# Substitutions in an antibody Fv directed at an SsgA family regulator

The target was an SsgA family sporulation/cell division regulator from Streptomycetaceae.

Target sequence: MRIAQAGAACIPVPVPSVVPLVLRYDSEDPYAVVLDFPTAAAELSAPAAVGPEVAEGGEVSWRVSRELLWAGVRGPAGEGDFRLFPFDERLTELEFHHPLGVALALVGTADLRSFLSATADAVRPGTEHRHVHWPDTVEALLRIADS

Starting heavy (HC) and light (LC) variable domains, each numbered sequentially: VH: QVQLQQSGPGLVKPSGTLSLTCAVSGASVSDNASWSWVRQSPGRGLEWIGGIYGSGYTEYSPSLKSRVTMSVDQPKNQFSLHLTSVTAADTAVYYCARFGPRSSYWGQGTLVTVSS VL: DIQLTQSPSSLSVSVGDRVTITCRASQAILYRLAWYQQKPGKAPKLLLYAVSNLQSGVPSRFSGSGSGTDFTLTISSLQPEDFATYYCQHNYYKAFFGGGTKVEIK

In silico complex, binder last:
């Protein structure tokens, strides 16, 4: 089952601008949410890398933890490449860290919560392992955790 | 308008626990903001002690982390500071504050003296 | 954790002088640098947020600039009411302050 939610993000620096943002979830990759910036501005790509994959034409995609997104809408969360925290009562700040710099985006907190709730309806938190194809030995251990 | 009103004793014995409470009006402690404590010793600068979010997420100053706890009381719309094992070095004016990205709100300040 | 070093620690100035206070961060920060003014016996007052944005009600003689590790507060023409101590702050999930700069009127 695949879920997508189209929306927008604000790139607050150097000059505020609005770009498209698509949130994606696949129940066969149940631990992750994909943040797609289909027409991402240069600020998301330079001076910092904006994710593991940058397509010709400036599309940028980040694969991040669903659990991290849940935490980040209520307080600071994340370490390393992707961090987030409440910007104000309505906006969440997303931070894309790279050795060469940091890129920023502001997203509606309500939009994140709505999307995450939709993913929870598809795959209940704590049951993600049931949607992943594990090796037989790992599956045996996971059956113990589910009992 | 957000207002912060502090309460708590201004005198604490050495080795005791410093306890202060900040009552919030004009906003909810459940808001996505850092509900913080800051202190200032006589003749010294501002020292951030730590902060708590309405979710219970906390961050503490590394120098105080072993002795500090913070809590939120959502029904009373309050947040609190507890600092254990106090010494004379903890004598300071203590402020509660709300730190947002574009704003800050401060309590009135409470002088806490650690003395026997 | 990020340490903020302010300079100078104090300065004596005259009304009408241009005042410059610097804040250096131990690691690069993007934009979450704030400036506060504190007068004796009062809580600090936010002057600028996000490096250069004036808080509502703050006179336009105050300005901020900088990026990376180096940040500056400028008072273009000092007024009698600007006698105070000034602090920078990295306003993130840890909200550390600089050591302060006392501005005394000569």
């Amino acid at each position: 089952m695949r879920i997508a939610q189209a929306g927008a993000a604000c790139i607050p620096v150097p000059v505020p601008s609005v770009v498209p943002l698509v949130l994606r979830y696949d129940s066969e990759d149940p631990y992750a949410v994909v943040l797609d910036f289909p027409t991402a501005a240069a600020e998301l790509s330079a001076p910092a890398a904006v994710g593991p994959e940058v397509a010709e034409g400036g599309e940028v995609s980040w694969r991040v933890s669903r659990e991290l997104l849940w935490a980040g809408v209520r307080g600071p969360a994340g370490e390393g490449d992707f961090r987030l925290f409440p910007f104000d009562e309505r906006l969440t700040e997303l931070e894309f860290h790279h050795p060469l710099g940091v890129a920023l985006a502001l997203v509606g907190t309500a939009d994140l919560r709505s999307f995450l709730s939709a993913t929870a309806d598809a795959v209940r938190p704590g049951t993600e392992h049931r949607h992943v194809h594990w090796p037989d030995t790992v599956e045996a251990l996971l059956r113990i955790a589910d009992s | 308008q957000v207002q912060l009103q502090q309460s708590g004793p201004g005198l604490v014995k050495p080795s005791g626990t410093l306890s202060l409470t900040c009552a919030v009006s004009g906003a909810s402690v459940s808001d996505n903001a850092s509900w913080s404590w800051v202190r200032q010793s006589p003749g010294r600068g501002l020292e951030w002690i730590g902060g708590i979010y309405g979710s219970g997420y906390t961050e503490y100053s590394p120098s105080l982390k072993s002795r500090v706890t913070m809590s939120v009381d959502q029904p009373k719309n309050q947040f609190s500071l507890h600092l254990t094992s106090v010494t004379a070095a903890d004598t300071a004016v203590y402020y509660c504050a709300r730190f947002g990205p574009r704003s800050s709100y401060w309590g009135q300040g409470t002088l806490v003296t650690v003395s026997s | 954790d990020i340490q903020l070093t302010q300079s100078p620690s104090s300065l004596s100035v005259s009304v009408g002088d241009r005042v410059t206070i610097t804040c250096r961060a131990s690691q690069a920060i993007l934009y979450r640098l704030a400036w506060y003014q504190q007068k004796p016996g009062k809580a600090p007052k936010l002057l600028l947020y996000a490096v250069s944005n004036l808080q509502s009600g703050v006179p336009s003689r105050f300005s901020g600039s900088g990026s990376g590790t180096d940040f500056t507060l400028t008072i273009s023409s000092l007024q009698p009411e600007d006698f105070a101590t000034y602090y920078c702050q990295h306003n993130y999930y840890k909200a550390f302050f600089g050591g302060g700069t006392k501005v005394e009127i000569k």

All structures and outcomes were computed rather than measured, with each substitution's effect inferred from a predicted interface.

## HC Pro101Glu

With HC Pro101Glu, the binder was predicted to rank alongside the starting design. In CDR-H3, proline had rested against target Phe87 and Asp88. Glutamate, which has the backbone NH that proline lacks, formed a main-chain hydrogen bond with Phe87 but lost the Asp88 contact. Its charge near that acidic loop may have offset the gain, and it was not kept.

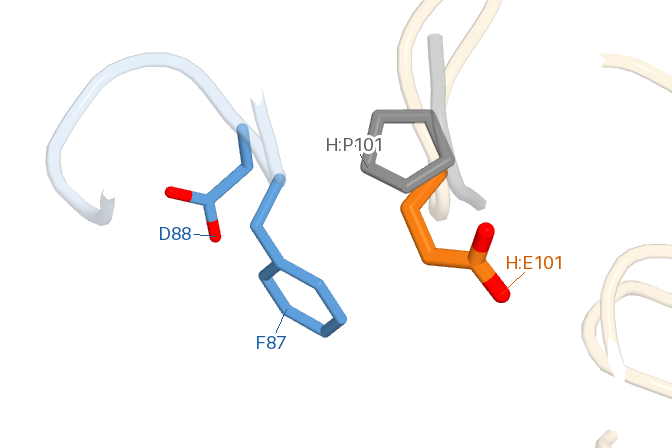
HC Pro101Glu beside target Phe87 and Asp88, with the old side chain gray, the new one orange and target residues blue. These views use one predicted model apiece and draw its polar contacts as dashes; only those that persist from model to model count as bonds in the text.

## HC Tyr53Lys, HC Arg102Gln, LC Leu30Tyr and LC Arg32Lys

As for these four substitutions, the binder ended up with far worse predicted binding. No reliable placement emerged, leaving the new contacts unknown. HC Arg102 had formed a salt bridge with target Asp88, which neutral glutamine cannot reproduce, and LC Arg32 had paired with target Glu93 and Glu95. HC Tyr53 and LC Leu30 had covered nonpolar surface, so several losses could have contributed.

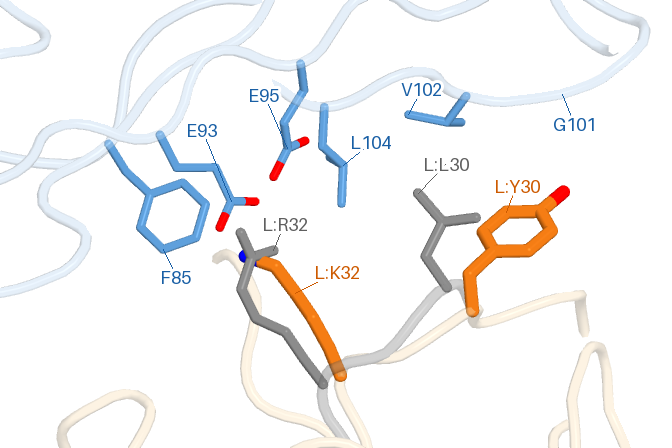
LC Leu30Tyr and Arg32Lys, laid onto the earlier pose, near target Phe85, Glu93, Glu95, Val102 and Leu104.

## HC Tyr57Ile, HC Pro101Val, LC Tyr31Leu and LC Tyr93Thr

This variant was a far weaker predicted binder than the starting design, and its position on the target was uncertain. HC Tyr57 and LC Tyr93 had both touched target Pro76, while LC Tyr31 had hydrogen-bonded to target Glu93. Removing three aromatic rings together plausibly cost too much contact surface.

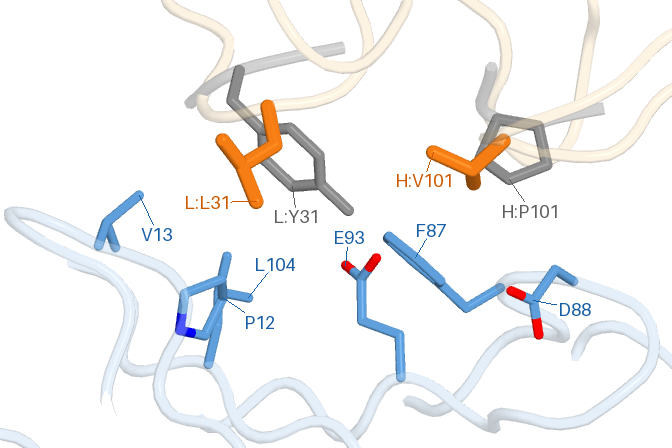
LC Tyr31Leu and HC Pro101Val with target Phe87, Asp88, Glu93 and Leu104.

## HC Asn32Gln, HC Tyr53Leu, HC Tyr57Ile and LC Leu30Ile

With these substitutions, the binder likely ranked far below the starting design, and it could not be placed dependably. Both CDR-H2 tyrosines had lain against target Pro76. Aromatic faces suit proline rings, and aliphatic replacements may have fitted less well, although the other two changes could also have mattered.

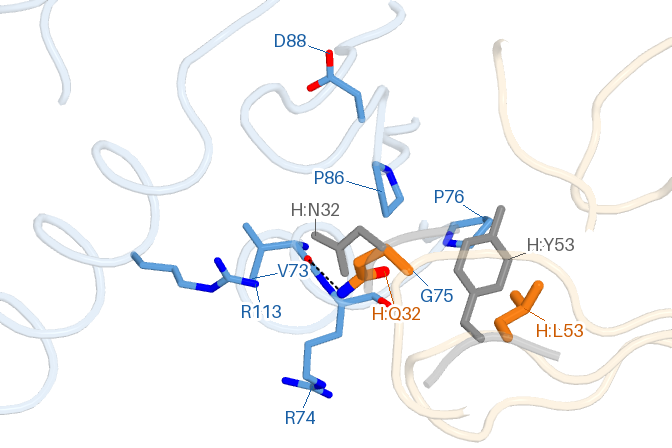
HC Asn32Gln and Tyr53Leu near target Val73, Gly75, Pro76 and Pro86.

## HC Tyr57Trp, HC Arg102Met, LC Arg32Val and LC Tyr93Glu

As for this combination, modelled binding ended up far worse, without a trustworthy arrangement of the complex. Both arginines that had paired with target Asp88, Glu93 and Glu95 became nonpolar. Lost charge complementarity was a reasonable explanation, but could not be separated from the changes beside target Pro76.

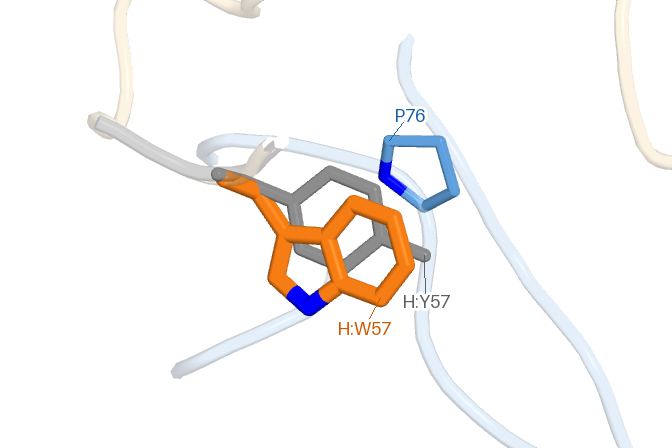
HC Tyr57Trp, laid onto the earlier pose, beside target Pro76.

## HC Asn32Ile and HC Gly100Thr

This variant was predicted to be a far weaker binder than the starting design. In CDR-H1, Asn32 had hydrogen-bonded to the backbone of target Val73, which an isoleucine side chain cannot do. HC Gly100 had made no consistent contact. The new complex was too uncertain to reveal a cause.

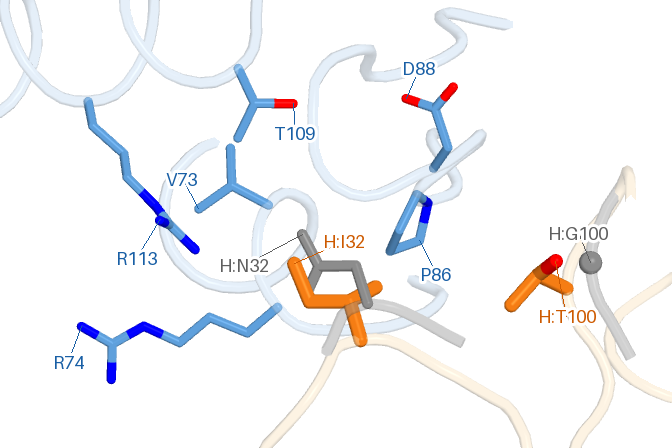
HC Asn32Ile and Gly100Thr near target Val73, Arg74, Pro86 and Asp88.

## HC Asn32Ile and LC Tyr93Glu

With this pair, the binder likely ranked far below the starting design, which remained the best design so far. The substitutions removed the amide that had bonded to target Val73 and the ring that had met target Pro76. The docking was again unresolved, so neither could be singled out.

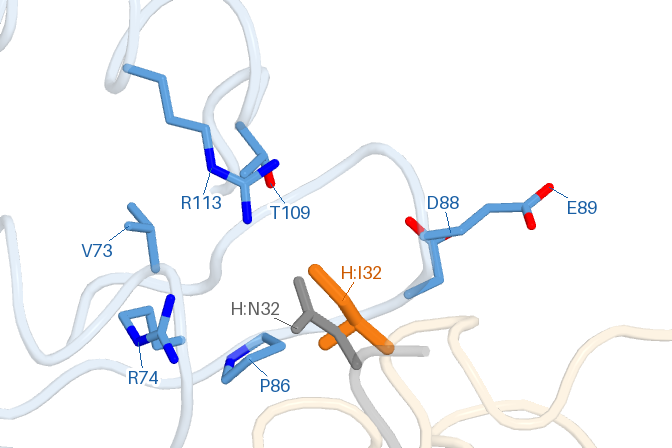
HC Asn32Ile among target Val73, Arg74, Pro86 and Asp88.

## HC Gly54Ala, HC Pro101Gln, LC Tyr92Lys and LC Tyr93Glu

As for these substitutions, the binder ended up with far better predicted binding, and all four were carried forward. In CDR-L3, Lys92 replaced tyrosine's hydrogen bond to target Glu95 with a salt bridge while still touching target Phe85. LC residue 93 traded target Pro76 for Phe85.

HC Gln101 made the main-chain bond to target Phe87 seen earlier with glutamate, but without adding negative charge. HC Ala54 made no lasting contact. Better electrostatics offered a plausible explanation, though no substitution was isolated.

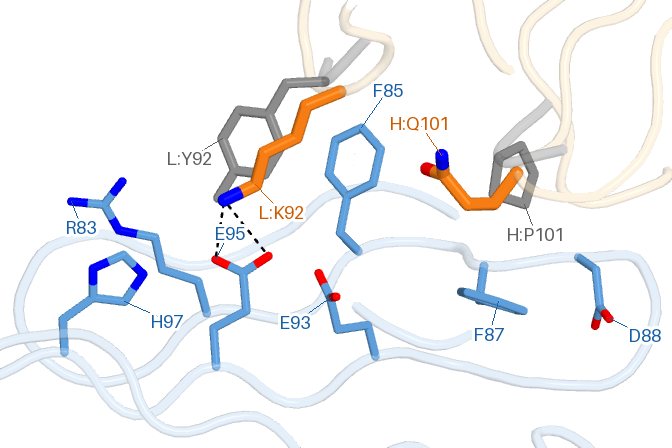
LC Tyr92Lys and HC Pro101Gln with target Phe85, Phe87, Asp88 and Glu95.

## HC Arg102Lys, HC Tyr105Phe, LC Tyr31Phe and LC Arg32Lys

This variant was a far weaker predicted binder than the best design so far. HC Lys102 lost arginine's contacts with target Phe87 and Asp88. LC Lys32 still paired with target Glu93 but lost a hydrogen bond to the target Pro86 backbone, and LC Phe31 could not hydrogen-bond to Glu93. The salt bridge from HC Arg98 to target Glu89 also disappeared. Preserving charge and aromaticity was apparently not enough.

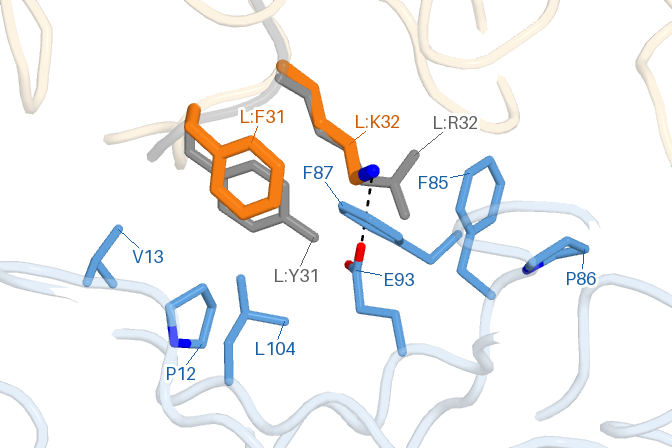
LC Tyr31Phe and Arg32Lys beside target Pro86, Phe87, Glu93 and Leu104.

## HC Arg98Leu and LC Glu93Tyr

With these two substitutions, the binder likely ranked far below the best design so far. Leucine abolished the salt bridge from the base of CDR-H3 to target Glu89, while the restored LC tyrosine regained target Pro76. The missing ion pair was a plausible cause, although LC Arg32 also lost its bond to the target Pro86 backbone.

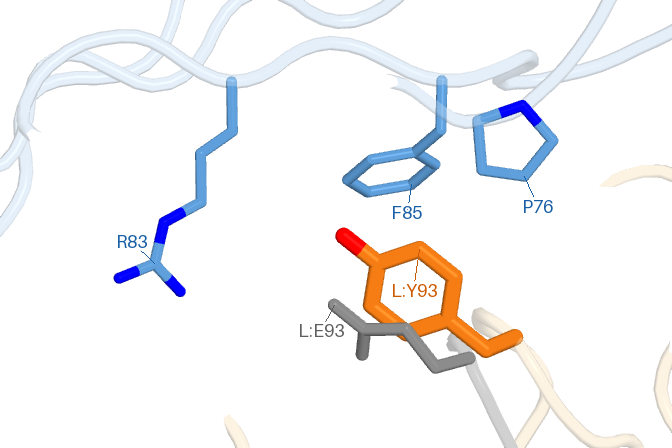
LC Glu93Tyr near target Pro76, Arg83 and Phe85.

## LC Leu30Thr and LC Glu93His

As for this pair, the binder was predicted to bind about as well as before, and neither substitution was kept. The smaller threonine retained target Leu104 but lost Val102, while histidine touched target Pro76 as well as Phe85. The effects may have cancelled, but LC position 93 did not appear to require an acid.

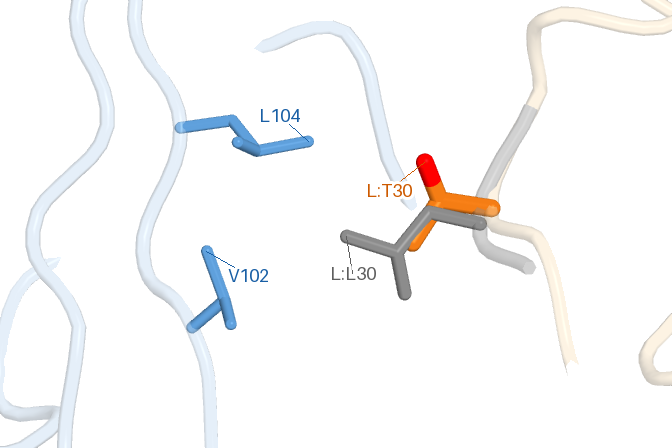
LC Leu30Thr beside target Val102 and Leu104.

## HC Asn32Ile

The HC Asn32Ile variant was a stronger predicted binder than the best design so far, and replaced it. Isoleucine gave up asparagine's hydrogen bond, by then to the target Gly75 backbone, but kept contact with target Arg74 and Pro86. A nonpolar group may have suited the arginine's aliphatic stem and the proline ring. Both earlier variants containing it had fared poorly, so its value seemed to depend on the surrounding sequence.

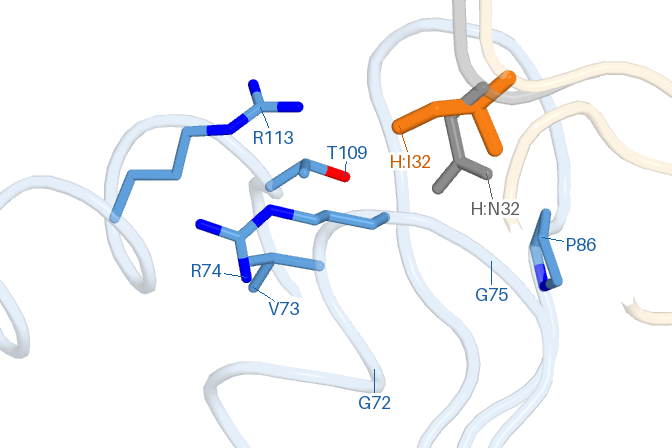
HC Asn32Ile near target Arg74, Gly75 and Pro86.

## LC Tyr31Phe

With LC Tyr31Phe alone, the binder likely ranked below the best design so far. The CDR-L1 ring still lay against target Val13, Phe87, Glu93 and Leu104, but the hydrogen bond to Glu93 and the contact with target Pro12 vanished. This isolated the value of the hydroxyl, which probably satisfied a carboxylate at the edge of a hydrophobic patch. Tyrosine was retained.

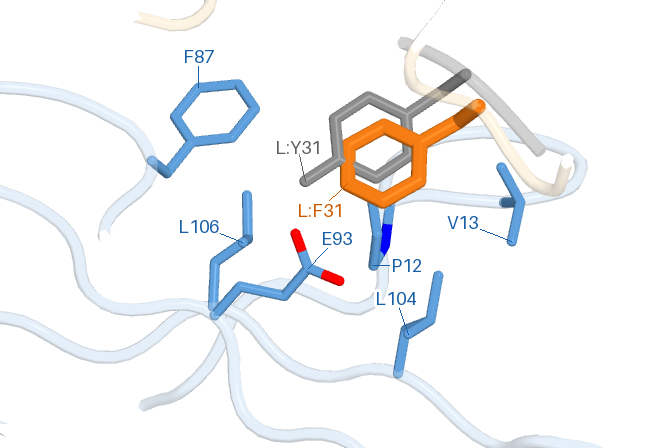
LC Tyr31Phe among target Pro12, Val13, Phe87, Glu93 and Leu104.

## HC Ser34Met and HC Gly100Thr

As for these substitutions, the binder ended up with better predicted binding, and both were kept. Glycine had only grazed target Phe87, whereas threonine rested against target Asp88, and HC Arg98 gained contact with target Glu89. Met34, like serine, did not engage the target, so any contribution was presumably indirect. HC Ile32 and Thr100, unfavorable together in the starting background, were now accommodated.

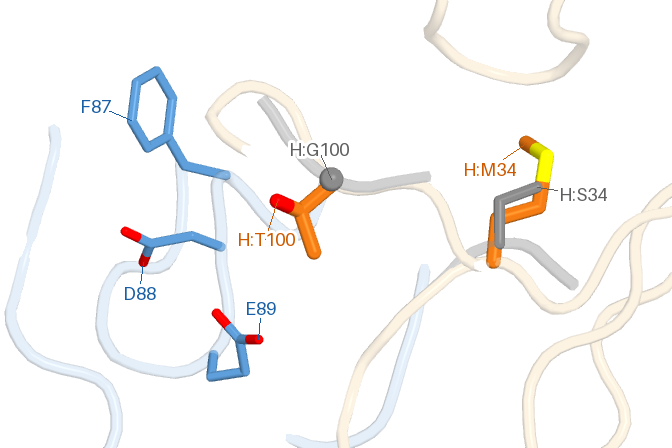
HC Gly100Thr and Ser34Met with target Phe87, Asp88 and Glu89.

## HC Ile32Met and LC Tyr31Arg

This variant was a far weaker predicted binder than the best design so far. Methionine kept isoleucine's contacts and added target Val73. Arginine, however, only brushed target Val13, abandoning tyrosine's nonpolar contacts and its bond to target Glu93, while LC Leu30 lost target Leu104. Disruption of CDR-L1 seemed the likelier cause.

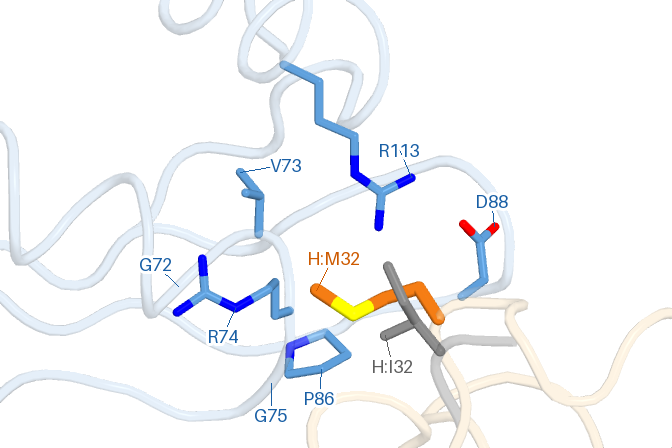
HC Ile32Met near target Val73, Arg74 and Pro86.

## The final design and what the target favors

The best design overall carried HC Asn32Ile, Ser34Met, Gly54Ala, Gly100Thr and Pro101Gln, with LC Tyr92Lys and Tyr93Glu. It was predicted to bind far better than the starting design, with a confidently modelled interface.

Final sequences: VH: QVQLQQSGPGLVKPSGTLSLTCAVSGASVSDIAMWSWVRQSPGRGLEWIGGIYASGYTEYSPSLKSRVTMSVDQPKNQFSLHLTSVTAADTAVYYCARFTQRSSYWGQGTLVTVSS VL: DIQLTQSPSSLSVSVGDRVTITCRASQAILYRLAWYQQKPGKAPKLLLYAVSNLQSGVPSRFSGSGSGTDFTLTISSLQPEDFATYYCQHNKEKAFFGGGTKVEIK

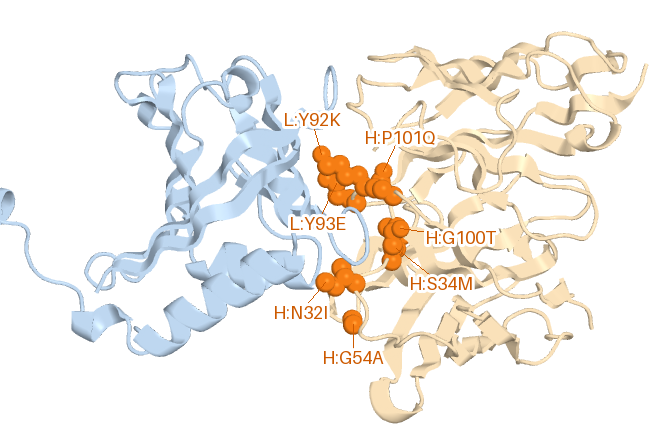
The final complex, with the target pale blue, the binder pale orange and the substituted side chains as orange spheres.

The predictions favored positive side chains facing the target's acids: HC Arg98 at Glu89, HC Arg102 at Asp88, LC Arg32 at Glu93 and LC Lys92 at Glu95. They most directly supported LC Tyr31, whose ring covered the patch around target Val13, Phe87 and Leu104 while its hydroxyl bound Glu93.

The favored design also placed HC Tyr53 and Tyr57 against target Pro76, and nonpolar HC Ile32 against target Arg74 and Pro86. Neutral HC Thr100 and Gln101 followed the target's Phe87–Asp88 loop, the latter bonding through its backbone. LC positions 30 and 93 appeared more tolerant.

The predictions disfavored losing the LC Tyr31 hydroxyl, and every combination that replaced an interface arginine, even with lysine, or a CDR-H2 tyrosine. Those grouped results warranted caution, because several substitutions present in poorly ranked combinations later became part of the best design.